User: A histidine closing a Cys-X-X-Cys-His motif marks this site on cytochrome c from Tautonia. What should I know before changing a minibinder that sits against it?

Target: MTAPRSRRPGPGLRWLALLVAGSALAISPAGRPASGGPQDPDSPQDPRTALMRQKLDHAQRILGGLTEGRFGPISRSARALEEISREAARHNLPTADYRRFSDEFRRLTASLAKHADAEDLDAATLAYVQLTINCVDCHKYVRIQTLPAGPPQ

Starting binder: SSSEKAIDQIFKALMKLLEKMKEDEDEDDSFYEFEYKELYQLLAAVKLILRKRNPDKYEEYIKEFEKQKAEREKEYEEREKKKEERKKQ

In silico complex, binder last:
Amino acid sequence: MTAPRSRRPGPGLRWLALLVAGSALAISPAGRPASGGPQDPDSPQDPRTALMRQKLDHAQRILGGLTEGRFGPISRSARALEEISREAARHNLPTADYRRFSDEFRRLTASLAKHADAEDLDAATLAYVQLTINCVDCHKYVRIQTLPAGPPQ
Amino acid sequence: SSSEKAIDQIFKALMKLLEKMKEDEDEDDSFYEFEYKELYQLLAAVKLILRKRNPDKYEEYIKEFEKQKAEREKEYEEREKKKEERKKQ
Repeated sequence: MTAPRSRRPGPGLRWLALLVAGSALAISPAGRPASGGPQDPDSPQDPRTALMRQKLDHAQRILGGLTEGRFGPISRSARALEEISREAARHNLPTADYRRFSDEFRRLTASLAKHADAEDLDAATLAYVQLTINCVDCHKYVRIQTLPAGPPQ
Repeated sequence: SSSEKAIDQIFKALMKLLEKMKEDEDEDDSFYEFEYKELYQLLAAVKLILRKRNPDKYEEYIKEFEKQKAEREKEYEEREKKKEERKKQ
């Protein structure tokens, strides 16, 4: 076993990755089998991959808007995320728990758009952090469903 | 006051997020390295918002956040040391 030399960055970078996985793009249900499926995030032919890229782009636009206090971009991208989540539900896990995470995602993106329309930066910021927490929880759920039995937590 | 309540709620939500990440660290998923940039951008955006909305409390919130982050990094390093010691045996 040679894993100790994996050039791992410090523990802060590990925390960073978990949050973005929760942006729903990381919950692609296929997990990565060895190969060759339309599950490759970079494949332009997989509609799930295209939707996941759009989700990420809109999440970054919302962060920019929050940083700069620009409400139009926040509202437009939050509405786009709601629509993308609705489309993504057609391609994802058919479990009740995944539907609950997806419903909550859409509730939070609708709330985010509403707060941006009201020019309430604080409420929009809180909604976005809550959206991020929902994405982290959903990522943990999907990861447990797709991994062999790991050590107990 | 009303702005202060909202900022306290944002800070508490950030602490909850840190705690959730603390509970389930699996460092060997290459997906994590790809996505760390977006989390860093979220943290930077929230710090800027806290600074803009409540600069008097900004230093207090950031100190507490960095303290918990440093404690988390120390715990992670101790666990890695224990894993390495067990492998030598």

Model: The binder's first two helices lie across a helical face of the target, running from Asp122 past the greasy Leu126, Val129 and Ile133 to that histidine, His139, with Leu56 and Leu63 alongside. Every structure here is computed, and every effect on binding is a prediction rather than a measurement.

User: Do the binder replacements A6T, M21L and E38Q together help or harm binding?

Model: They are predicted to help, and this mutant becomes the incumbent, the design to beat. Thr6 keeps alanine's contact with target Asp122 and also reaches Leu126, plausibly through its extra methyl. Position 21 gives up a faint touch on target Lys140, and Gln38 loses glutamate's hydrogen bond to target Gln60. The pose shifts, and no single replacement can take the credit.

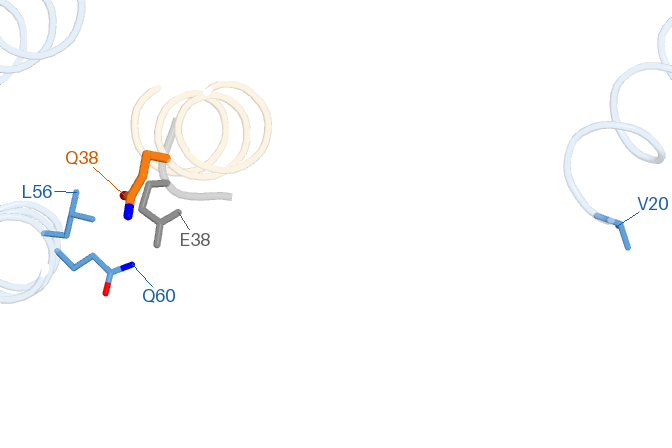
E38Q near target Val20, Leu56 and Gln60, with the old side chain gray, the new one orange and target residues blue. Throughout, dashed lines are the polar contacts of just the one model drawn; the text counts only contacts that most of the models share.

User: Is the mutant with S2K, I7K and L17N a stronger binder?

Model: No, it is predicted to be weaker, with no reliable pose. Binder Ser2 and Ile7 have little or no contact to lose, but Leu17 rests on target Thr132 and Ile133. A polar asparagine on that greasy patch is the likeliest cause.

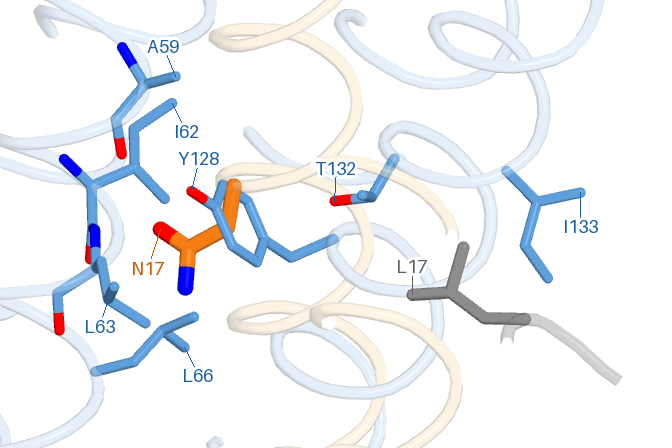
L17N overlaid on the earlier pose, near target Tyr128, Thr132 and Ile133.

User: Is the combination A13R, D29N, L42Q and E80R better, worse or the same as the incumbent?

Model: Far worse in the prediction, and its placement is uncertain. Arginine may crowd the spot where binder Ala13 meets target Val129. Glutamine replaces a leucine nestled against target Leu63, Tyr128 and Thr132, and Asn29 lacks the charge that pairs with target Arg143. Any of these could contribute.

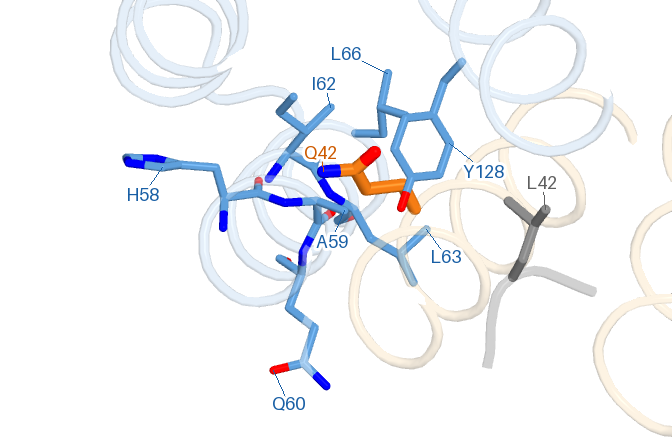
L42Q overlaid on the earlier pose, near target Leu63 and Tyr128.

User: Do L17M, F31L and Q38E give the target a stronger partner?

Model: No, a weaker one is predicted, without a dependable pose. Methionine is hydrophobic but may fit target Thr132 and Ile133 less snugly than leucine, and F31L removes a ring lying against target His139. Q38E restores the starting residue near target Gln60. Their effects cannot be separated.

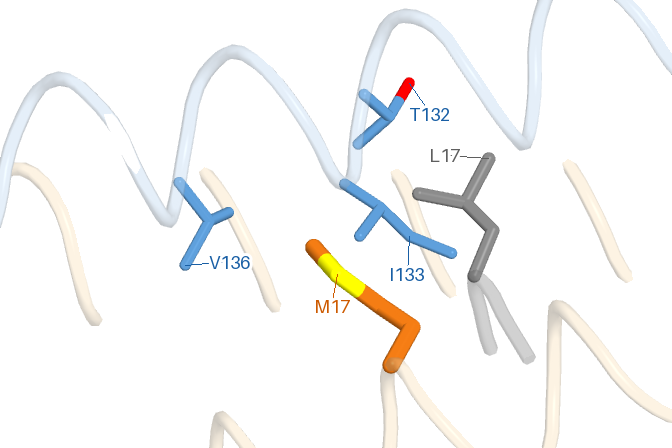
L17M beside target Thr132, Ile133 and Val136.

User: Do S2G and E80A help or harm?

Model: Neither, really, in the prediction. The pose moves, but neither position holds a steady contact with the target before or after. The incumbent stays.

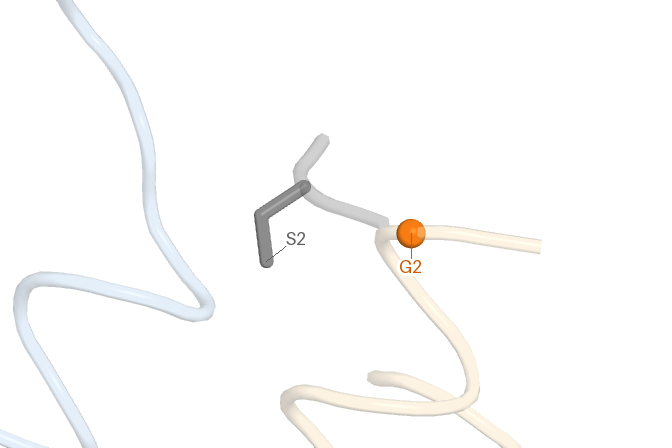
S2G with the old binder overlaid on the new pose, and no target residue close enough to show.

User: Does the set Q9Y, F34Y, Q41Y and K52N make a stronger binder?

Model: No, a far weaker one is predicted, with no clear pose. In the incumbent, Gln9 lies on target Leu126 and Phe34 on Leu56, while Gln41 grazes target Gln60 and Leu63, and Lys52 grazes Thr67. The added bulk might crowd the interface, but no one replacement can be blamed.

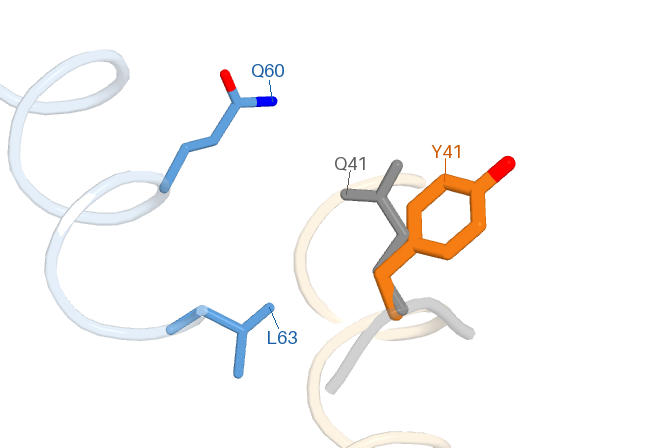
Q41Y overlaid on the earlier pose, near target Gln60 and Leu63.

User: Are D24V and A45G together better, worse or the same?

Model: Better, by prediction, so both pass into a new incumbent. Val24 gives up a salt bridge to target Lys140, and Gly45 only brushes target Leu63 and Thr67, where alanine sits firmly. As the pose shifts, binder Glu35 gains target Val136 and binder Gln41 gains Gln60. Removing the methyl may let the second helix settle differently, though the pair is untested separately.

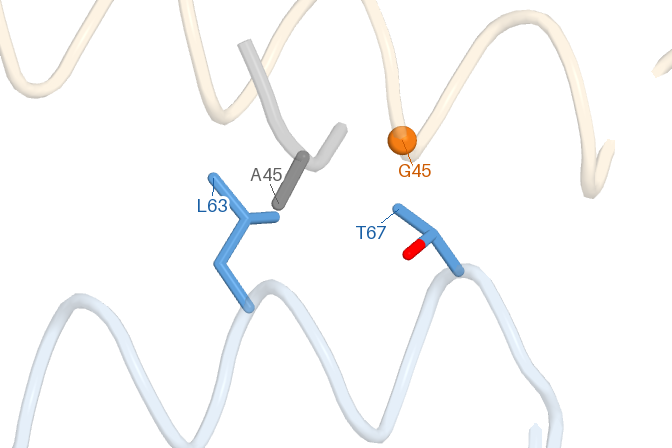
A45G beside target Leu63 and Thr67.

User: Do K16W, Q41E and I49Y give the target a stronger partner?

Model: No, a much weaker one is predicted, with no trustworthy pose. All three alter contacts: binder Lys16 with target Ile133, Gln41 with target Gln60, and Ile49 with target Leu66. The large rings may not fit where slimmer chains do.

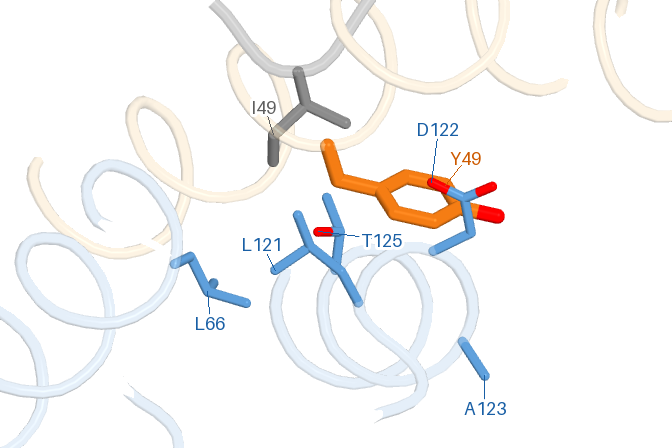
I49Y overlaid on the earlier pose, near target Leu66, Leu121 and Thr125.

User: Do E27D and E35Y help or harm?

Model: Neither, as modelled, so they are dropped. Asp27 keeps the salt bridge to target Arg143. Tyr35 spreads from target Val136 onto Leu56, Thr132 and Cys135, but the shifted binder loses contacts with target Met52, Gln60 and Thr67. Gains and losses may cancel.

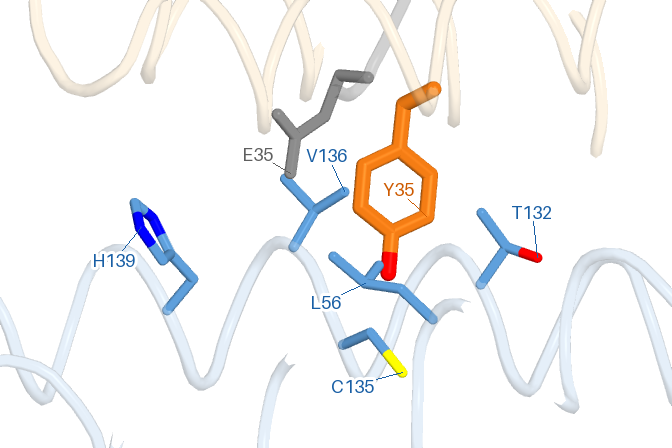
E35Y among target Leu56, Thr132, Cys135, Val136 and His139.

User: Is the mutant with I10N, A13V and D29F a stronger binder?

Model: No, it is predicted to be far weaker and has no settled pose. Asparagine puts a polar group where binder Ile10 covers target Thr125 and Leu126, and valine adds bulk against target Val129. Both are likelier culprits than position 29, which has no steady contact in this incumbent.

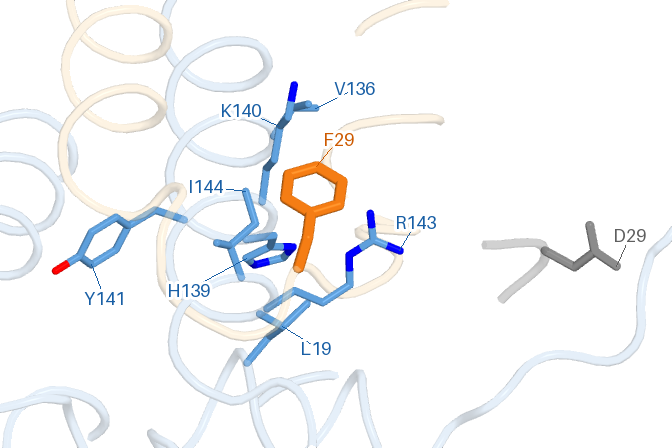
D29F overlaid on the earlier pose, near target His139, Lys140 and Arg143.

User: Is F31W better, worse or the same?

Model: The same, by prediction, and it is not kept. The larger ring in the binder's loop trades target His139 for Lys140 and Arg143, while binder Glu27 loses its salt bridge to Arg143. This edge seems to accept either aromatic.

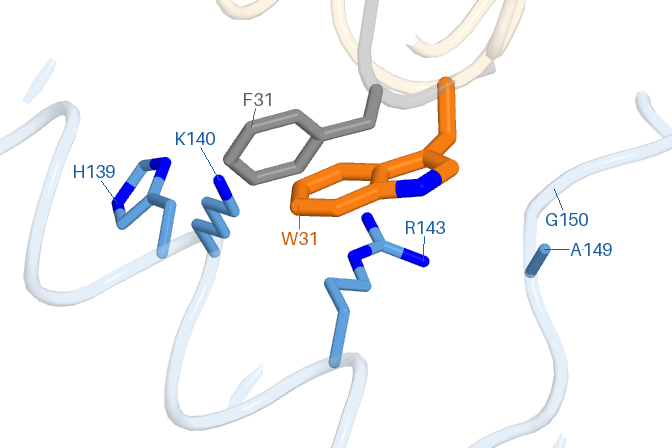
F31W near target His139, Lys140 and Arg143, with the old binder overlaid on the new pose.

User: Do Q38L and R53N give the target a stronger partner?

Model: No, the prediction is a weaker one. Leu38 finds new packing on target Thr132 and Val136, but Asn53 rests on target Leu121 without arginine's salt bridge to Asp122. The shifted binder also loses contacts with target Asp137 and Arg143. The lost charge pairs may outweigh the added packing.

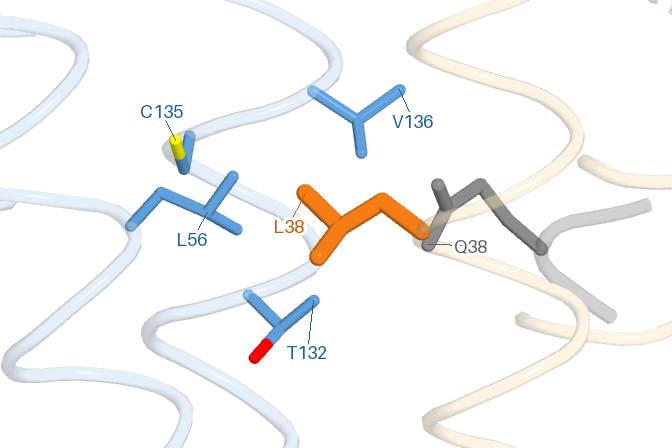
Q38L near target Leu56, Thr132 and Val136, with the old binder overlaid on the new pose.

User: Does L14K help or harm?

Model: It is predicted to harm. Leucine sits against target Val129, whereas lysine hardly reaches it and the pose shifts. A charged side chain probably suits this nonpolar spot poorly.

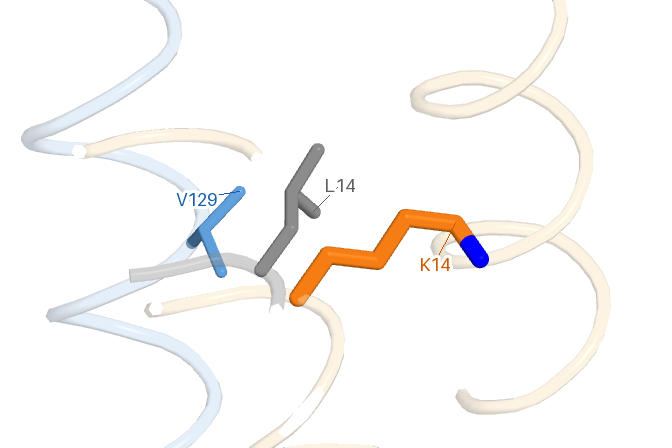
L14K beside target Val129.

User: Is the L14V mutant a stronger binder?

Model: No, it is expected to bind about as well, so leucine stays. Valine keeps the contact with target Val129. Taken with the lysine result, this suggests that hydrophobic character matters more here than exact size.

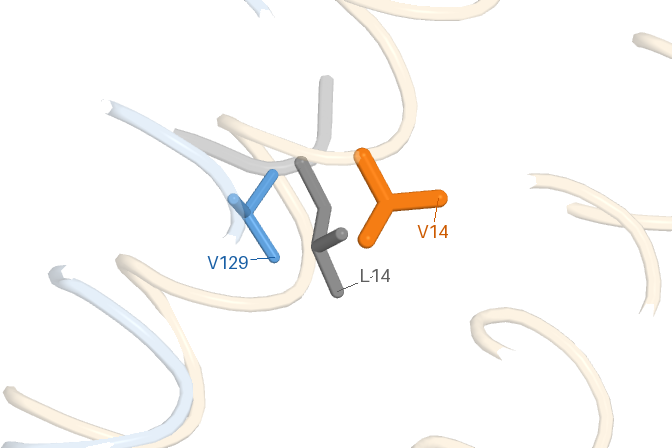
L14V beside target Val129.

User: Are S3N, Q9F and K37Q together better, worse or the same?

Model: Far worse, as computed. Asn3 loses serine's hydrogen bond to target Asp122, Phe9 stays on target Leu126, and Gln37 loses a faint touch on target Gln60. The binder's salt bridge to target Arg143 also goes. Both mutants with a ring at position 9 fare badly, though each carries other replacements.

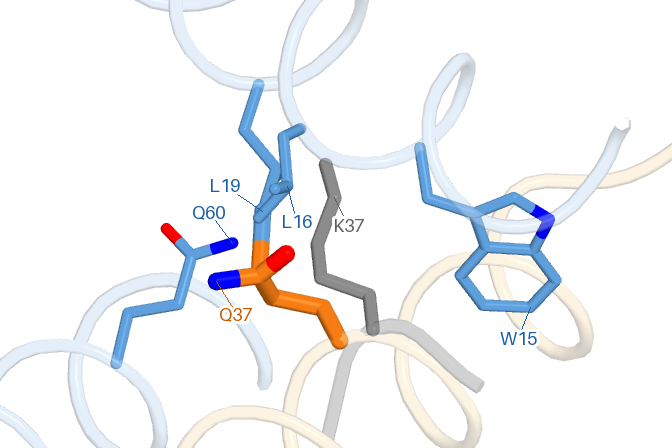
K37Q near target Trp15, Leu16, Leu19 and Gln60.

User: Does D28N give the target a stronger partner?

Model: No, an equivalent one is predicted, and the incumbent stands. Binder Asp28 only skims target Arg143 and asparagine makes no steady contact, so this charge appears dispensable.

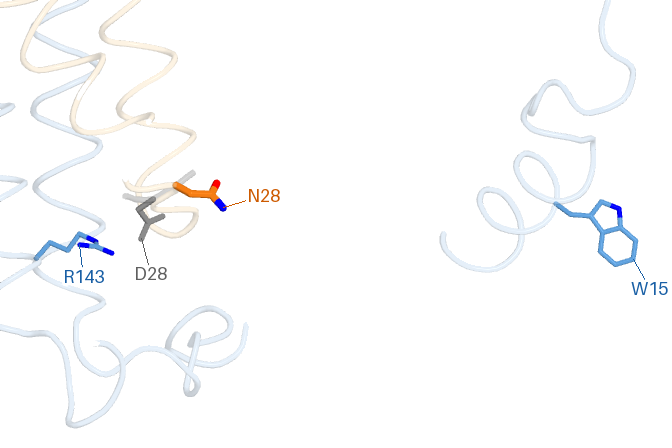
D28N near target Trp15 and Arg143.

User: Does F34Y alone help or harm?

Model: It is predicted to help greatly and becomes the incumbent. Phenylalanine contacts target Met52, Leu56, Cys135 and His139, yet tyrosine only grazes Leu56, so its own contacts do not explain the gain. The hydroxyl may favor a different pose, in which binder Leu21 reaches target Val136, Tyr32 reaches target Arg143 and Gln38 reaches target Leu56. The earlier mutant containing F34Y presumably suffers from its other replacements or its different background.

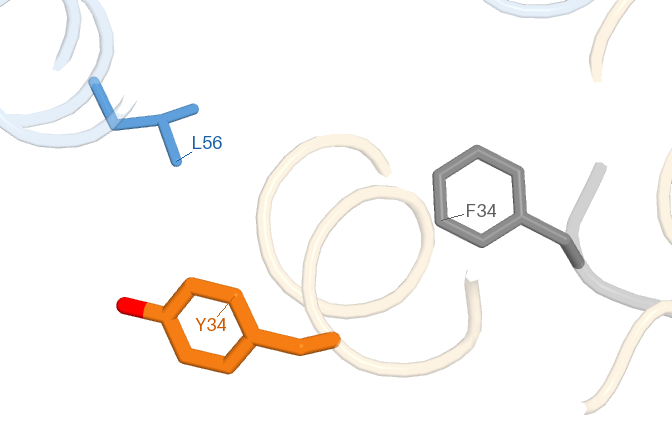
F34Y near target Leu56, with the old binder overlaid on the new pose.

User: Is the mutant with L39Y, L42I, N54H and E59P a stronger binder?

Model: Yes, it is predicted to be stronger, and all four are kept. Where leucine meets only target Val136, Tyr39 also covers Leu56, Thr132, Cys135 and His139, and hydrogen bonds to that histidine. Ile42 moves from target Ala59 and Gln60 to Tyr128, His54 adds a hydrogen bond to target Asp122, and Pro59 makes no steady contact. Tyr39 looks important, but the credit is shared.

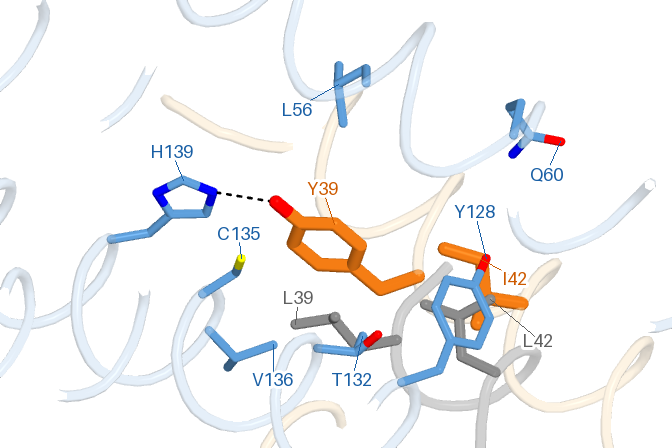
L39Y and L42I among target Leu56, Tyr128, Thr132, Val136 and His139.

User: Which design is best overall?

Model: That last mutant, which has a confidently modelled interface and is predicted to bind far better than the start. It carries A6T, M21L, D24V, F34Y, E38Q, L39Y, L42I, A45G, N54H and E59P.

Final binder: SSSEKTIDQIFKALMKLLEKLKEVEDEDDSFYEYEYKQYYQILAGVKLILRKRHPDKYPEYIKEFEKQKAEREKEYEEREKKKEERKKQ

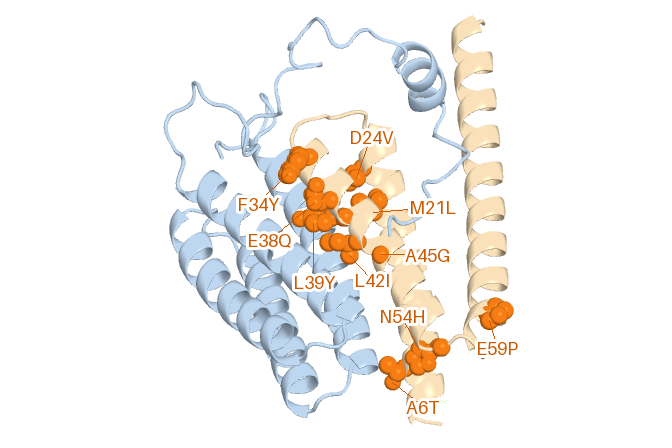
The final complex, with the target pale blue, the binder pale orange and side chains differing from the start as orange spheres.

User: What does this target want from a binder?

Model: The predictions favor a hydrophobic center with polar anchors at its ends. On the binder's first helix, Ile10, a small Ala13, leucine or valine at 14, and Leu17 cover the target from Thr125 to Ile133. On the second, Ile42, Val46 and Ile49 meet target Tyr128, Val129 and Leu66, while Tyr39 offers both a ring and a hydrogen bond to target His139. Tyrosine at 34 is the one gain traced to a single replacement.

At one end, binder Arg53 and His54 engage target Asp122. At the other, binder Lys20 pairs with target Asp137, and acids at binder positions 23, 27 and 29 face target Lys140 and Arg143.

The predictions argue against lysine at 14. More tentatively, since these come in combinations, they disfavor polar side chains at 10, 17 and 42, extra bulk at 9, 13, 16 and 49, and losing the arginine at 53.